# Mutations at the interface of a minibinder and a bacterial helicase-related protein

An arginine at the end of a strand stood out on the target, a bacterial helicase-related protein. The starting design, a 75-residue minibinder, formed a salt bridge with its side chain and hydrogen-bonded to its backbone.

Target: QVHGVDRPEIRLVVHRHESEAEKRAAVVDEARAWTAPGLVYVATRRDTERYAEEIAAEGRRVAAYHAGLKTSERRAVHDRWRAGELDVVVATSAFGMGIDKPDVRFVVHADVPESVDAYYQEVGRAGRDGDVGLATMHYRAEDLGLRRFFASGSPRPATLRAVFDAV

Starting design: MRRARLTPERLARASPSMIRAATMYEILYQAGKEVGIPIPNVVEFGSSPEGVARLFRRFRRAFDAIEEARRRREQ

Co-folded model of the target and the binder:
Amino acid sequence: QVHGVDRPEIRLVVHRHESEAEKRAAVVDEARAWTAPGLVYVATRRDTERYAEEIAAEGRRVAAYHAGLKTSERRAVHDRWRAGELDVVVATSAFGMGIDKPDVRFVVHADVPESVDAYYQEVGRAGRDGDVGLATMHYRAEDLGLRRFFASGSPRPATLRAVFDAV
Amino acid sequence: MRRARLTPERLARASPSMIRAATMYEILYQAGKEVGIPIPNVVEFGSSPEGVARLFRRFRRAFDAIEEARRRREQ
Repeated sequence: QVHGVDRPEIRLVVHRHESEAEKRAAVVDEARAWTAPGLVYVATRRDTERYAEEIAAEGRRVAAYHAGLKTSERRAVHDRWRAGELDVVVATSAFGMGIDKPDVRFVVHADVPESVDAYYQEVGRAGRDGDVGLATMHYRAEDLGLRRFFASGSPRPATLRAVFDAV
Repeated sequence: MRRARLTPERLARASPSMIRAATMYEILYQAGKEVGIPIPNVVEFGSSPEGVARLFRRFRRAFDAIEEARRRREQ
């Protein structure tokens, strides 16, 4: 059985990287390439601040958003976002804005989301005005936790087939 | 810290999703590398049920090609 987000206006892309530095550069480059508003989801509070700084370096209006901010700071980010005063918000998955902003053009995940539900909720914030939205997940193999899966050699063919058959 | 410990059994039971698709893609990428079948490092698929189904059929065909290549190497 196969399920998607059932939003044909959202294009879903997965981009594999060999290193953390390569992944980080690609995320920053993608977020800076747009002239329309977008979201970047990251795993840690420290990464929200780091990515926000890097994306903002050339004049983008960027804010970090995570549970470590004061309530007033989170409200200010939300208000600026809704008002069109931010180009990019960089957030953890704890970002609980009930976003009804219609013109979000991209959603980038810089890490593999913790849950399927969180991923689809976050992706679904793109393209609510009916125009195309792009959702890109950037990952390294280490982000998927597959290191032990391959550590003693390739899985047996029957095991691999079971993985594909469960779709 | 994230503890994404995926075993083949857990992955086989996971619901279909982008996370599952990315994991299957990584498995294909590594298996293709072993047998010299190039797998691109960017994959796009649609968000509709039909688009996701097409992607999984592409993944299945790639897996079958890799398995065929393995069998030929054993001869």

This arginine, target R16, lay where the binder's first helix and its strand both met the target. The binder's second helix rested near target L160, R161 and F164. All structures were computed and all effects came from comparing predicted interfaces; nothing was measured. Each variant was made from, and compared with, the best design so far, called the reference.

## L6V, E26Q and E67R

The predicted effect of L6V, E26Q and E67R on binding was negative. Binder E26 had formed the salt bridge to target R16 and a hydrogen bond to Y139, while binder L6 had rested on target L146 and binder E67 had grazed target P157. Glutamine lacks the charge for that bridge, a plausible cause, but the variant could not be placed reliably and no mutation was isolated.

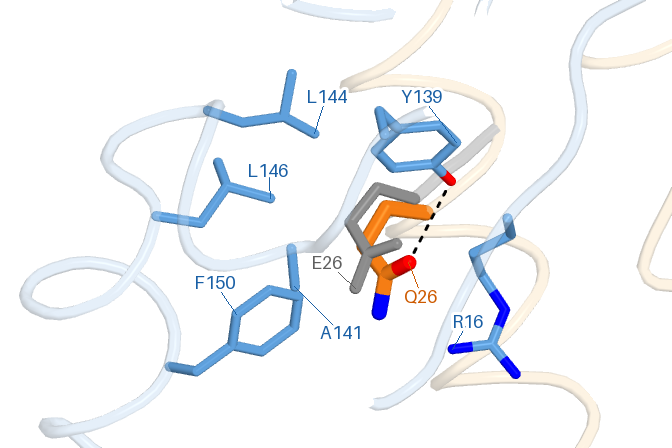
E26Q is shown with the old side chain in gray, the new one in orange, and target residues including R16, Y139 and L146 in blue. These views use one predicted model apiece and draw its polar contacts as dashes; the description keeps to bonds found in a majority of the models.

## A12R and I19L

For A12R with I19L, the predicted effect was favorable, and the variant became the reference. Binder position 12 brushed target A166 before and after. Binder I19 had packed against target V112, whereas the differently branched leucine lightly touched V112, V116 and L144. These faint contacts did not explain the gain.

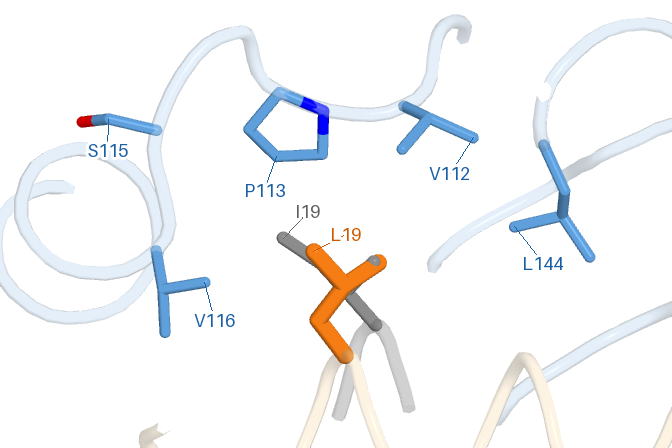
I19L is shown near target V112, V116 and L144.

## N41D

The N41D variant seemed, in the model, to bind less strongly than the reference. Both residues hydrogen-bonded to target R16 backbone to backbone, which requires no particular side chain. The mutation added a negative charge but no salt bridge, and the contacts left the loss unexplained.

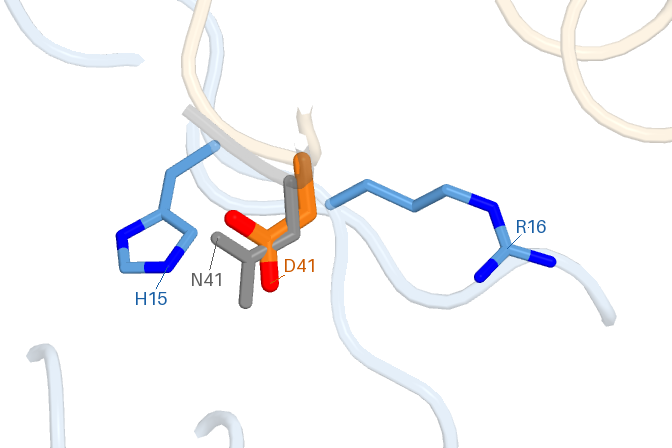
N41D is shown beside target H15 and R16.

## F45Y and P49R

The variant with F45Y and P49R lost predicted affinity. Binder Y45 kept the backbone pairing with target L12, extended its packing from target V14 to L12 and V13, and hydrogen-bonded to target Y119. Binder position 49 still only skimmed target D6. Burying a hydroxyl or replacing a rigid proline may have cost more than the added contacts returned.

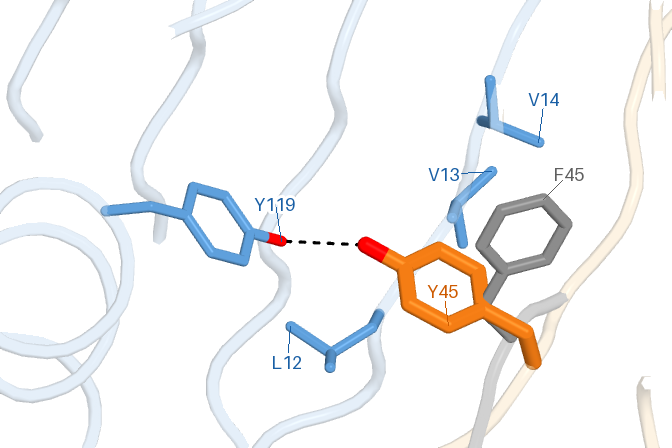
F45Y is shown with target L12, V13, V14 and Y119.

## P16L, N41D and R54E

The variant combining P16L, N41D and R54E was predicted to bind better and became the reference. Binder L16 settled against target V116, where proline had made no lasting contact. Binder D41 kept its backbone bond, and position 54 stayed off the interface.

The binder also shifted, bringing its L6 to target R7 and I10 and its L11 onto target Y120. Since N41D alone had been unfavorable, the new hydrophobic contact and the shift were likelier sources of the gain, though neither was tested separately.

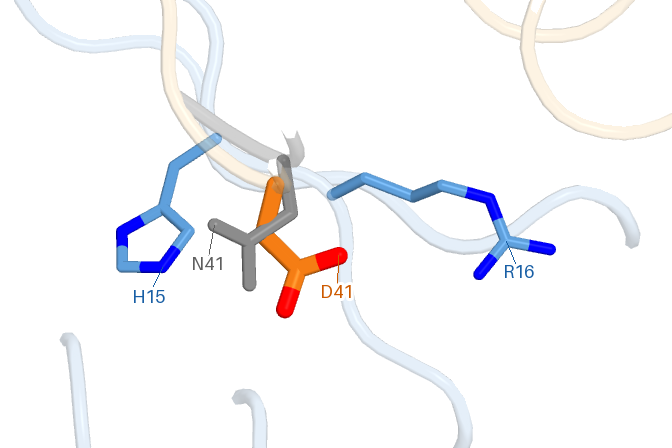
N41D is shown in this variant with target H15 and R16.

## L28A, V42E and F63V

The computed effect of L28A, V42E and F63V was strongly negative. Binder L28 and F63 had both covered target F164. Alanine lost that contact, and valine scarcely reached target L160 and R161. Binder E42 still lay against target H15 and added V13. Stripping large nonpolar side chains from around target F164 probably contributed, although the new charge could also have mattered.

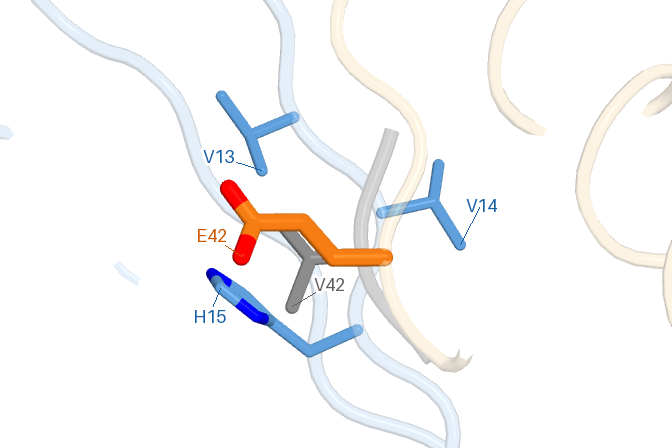
V42E is shown alongside target V13, V14 and H15.

## E44L

The prediction for E44L was highly unfavorable. Binder E44 had lain across target R11 and V13, forming a salt bridge with R11, while leucine made only glancing contact. Nearby, binder S47 lost its backbone pairing with target I10. This single mutation suggested that the charge pair helped hold the strands together.

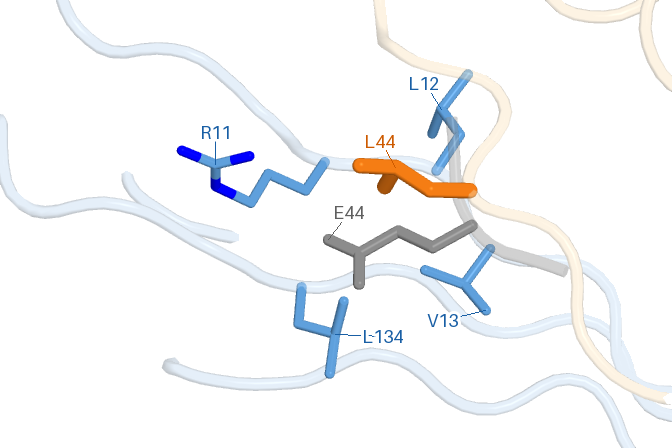
E44L is shown with target R11, L12, V13 and L134.

## R5Q, I27V and E67D

With R5Q, I27V and E67D, modelled binding appeared weaker than that of the reference. Binder Q5 packed against target D6, and binder D67 retained a salt bridge to target R161. The smaller binder V27 kept target F149, F150 and L160 but traded V163 for P155. Shorter side chains may have fitted less snugly, but no contact clearly accounted for the loss.

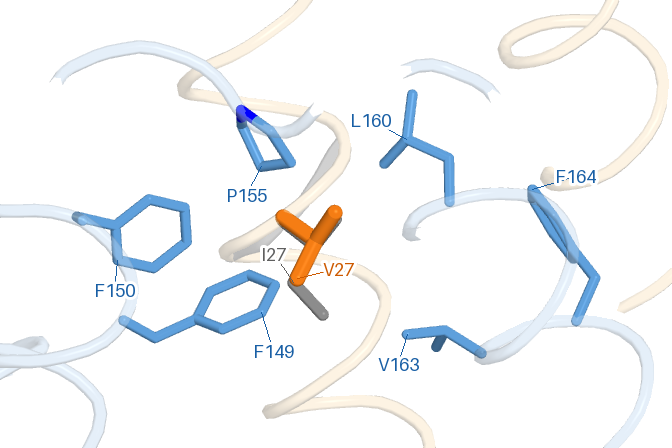
I27V is shown among target F149, F150, P155, L160 and V163.

## P8V, I27M and S47W

The variant carrying P8V, I27M and S47W lost much of its predicted affinity. Binder V8 made no stable contact, and M27 gave up target F149 and L160. Binder W47 spread toward target Y120, V123 and G124 but lacked serine's side-chain hydrogen bond to the target I10 backbone. Binder L6 also left target R7 and I10, and binder R12 lost its bridge to target D117. The bulky indole may have displaced its neighbors.

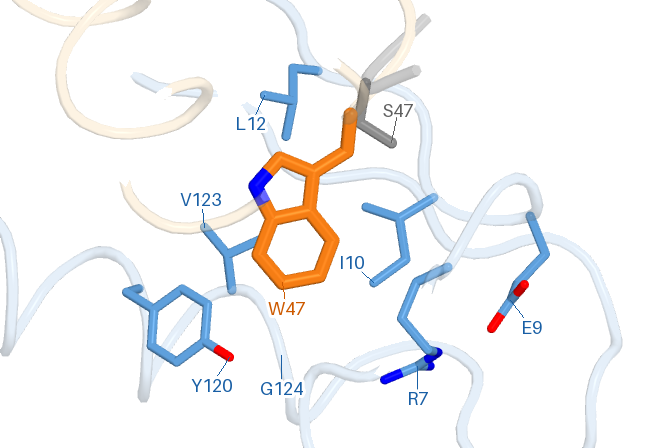
S47W is shown with target R7, I10, L12, Y120 and V123.

## L16M

The L16M variant was predicted to bind far worse. Methionine touched target V116 as leucine had, so the local contact did not explain the drop. Elsewhere, packing was lost between binder M18 and target V13 and between binder E44 and target R11, suggesting a wider disturbance.

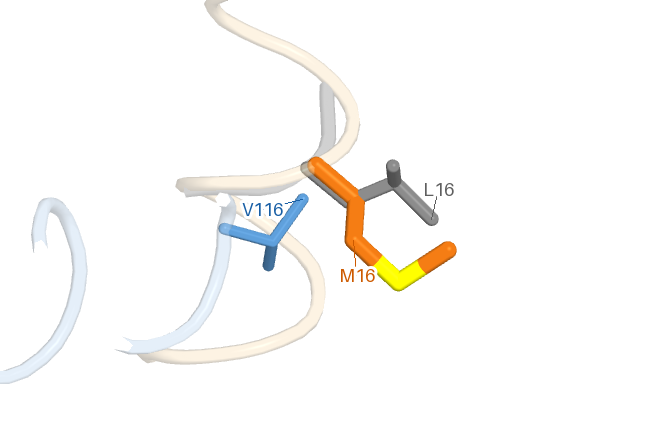
L16M is shown next to target V116.

## Y29H

The effect of Y29H on predicted binding was positive, and the mutation was carried forward. The smaller histidine ring lay against target R16, as tyrosine had. The contacts offered no clear reason for the gain: binder K33 moved near the like-charged target R16, and binder R60 lost a salt bridge to target D165.

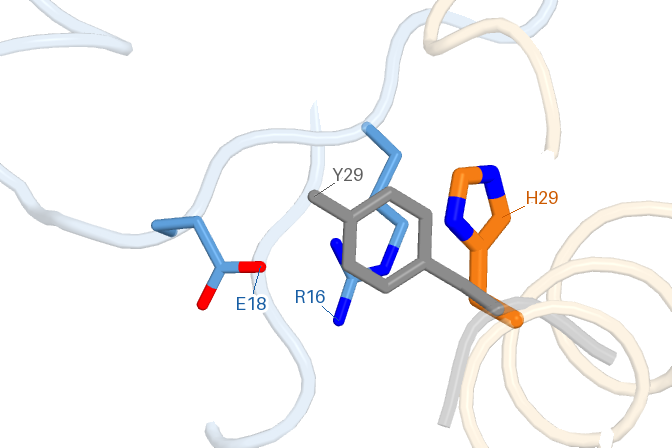
Y29H is shown with target R16 and E18.

## E74L

The computed effect of E74L was essentially null, and the reference was retained. Neither side chain, near the binder's C terminus, engaged the target steadily, which probably made the loss of charge unimportant.

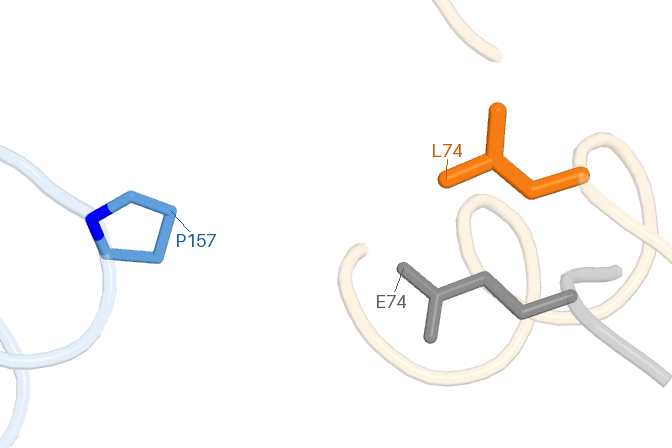
E74L is shown with target P157.

## A4L, L11V and M24D

The variant with A4L, L11V and M24D was expected to bind far less strongly than the reference, and no dependable placement emerged. Binder A4 had contacted target E9, binder L11 had lain on target Y120, and binder M24 had covered target F164 and V167. Aspartate is costly to bury against such nonpolar residues, but either other mutation could have shared the blame.

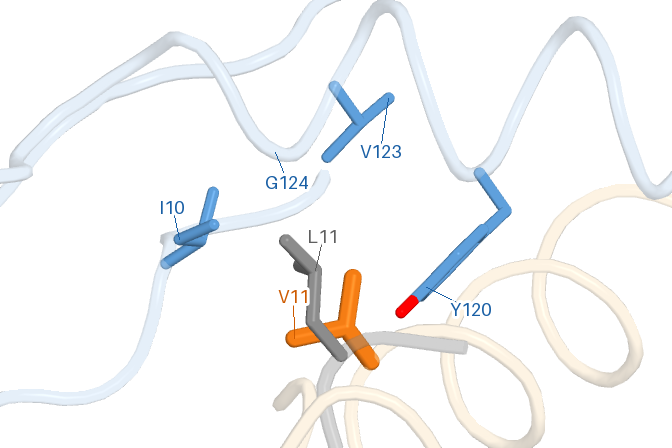
L11V is shown near target I10, Y120, V123 and G124.

## L16E

The L16E variant gained predicted affinity and became the reference. Glutamate still packed against target V116, presumably through its methylene groups, and formed no salt bridge. Because leucine, methionine and glutamate all made this contact, neither it nor hydrophobicity explained their order.

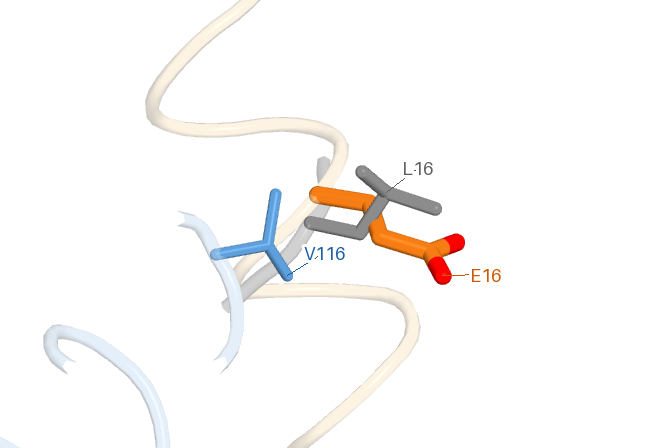
L16E is shown next to target V116.

## D64N

The D64N variant was predicted to bind about as well as the reference and was not kept. Asparagine hydrogen-bonded to target R161, where aspartate had made no persistent contact. Such a bond may have gained little over bonding to water.

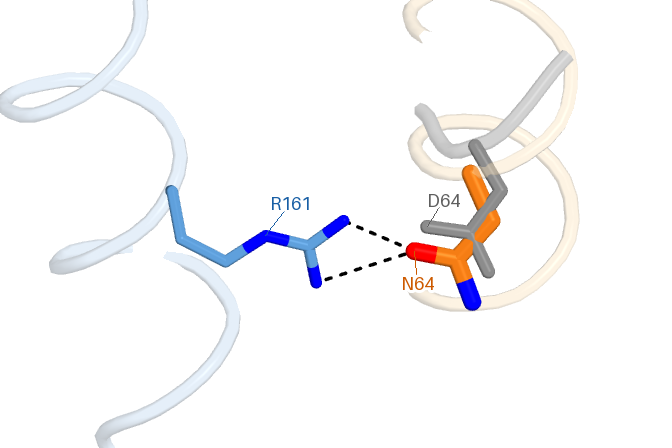
D64N is shown beside target R161.

## A4R, T23P and A31Y

Together, A4R, T23P and A31Y had a positive effect on predicted binding and were kept. Where alanine had only brushed the target, binder R4 formed a salt bridge and a backbone hydrogen bond with target E9. Binder P23 preserved threonine's packing against target L146, and binder Y31 reached target L160, which alanine had not. Both charge pairing and added nonpolar packing may have helped, but their shares were not separated.

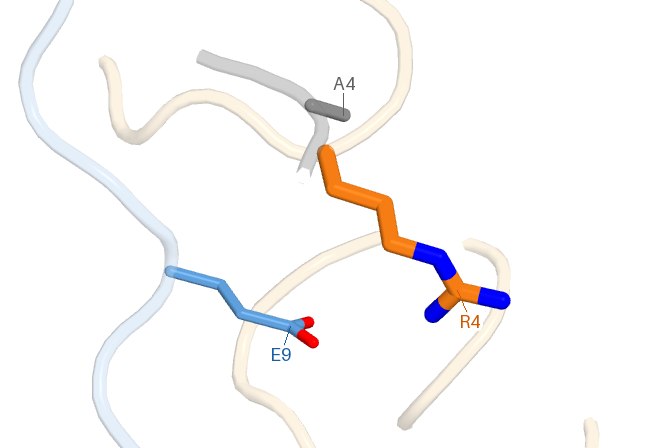
A4R is shown with target E9.

## The final design

This last variant was the best overall, with far better predicted binding than the starting design. It carried A4R, A12R, P16E, I19L, T23P, Y29H, A31Y, N41D and R54E, and its interface was modelled with confidence.

Final design: MRRRRLTPERLRRASESMLRAAPMYEILHQYGKEVGIPIPDVVEFGSSPEGVAELFRRFRRAFDAIEEARRRREQ

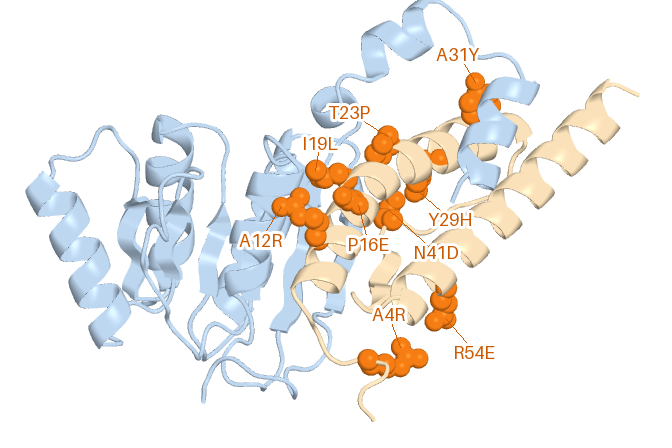
The final complex is shown with the target in pale blue, the binder in pale orange, and side chains that differ from the start as orange spheres.

## What the predictions favored

The predictions favored backbone pairing along target I10 to R16, supplied by binder positions 41, 43, 45 and 47. Glutamate at binder position 44, facing target R11, had direct support from a single mutation. The best design also paired binder E26 with target R16, binder R4 and R12 with target E9 and D117, and binder D64 and E67 with target R161.

Large nonpolar side chains at binder positions 24, 27, 28 and 63 suited the patch around target L160 and F164, as binder L11 suited target Y120, although this evidence came from combined mutations. Single mutations favored binder H29 and E16, for unclear reasons.

The clearest substitutions to avoid in the binder were leucine at position 44 and methionine at position 16. Variants that neutralized binder E26, put a bulky residue at position 47, or placed small or charged residues against target F164 were also predicted to bind worse, in some cases despite gaining contacts.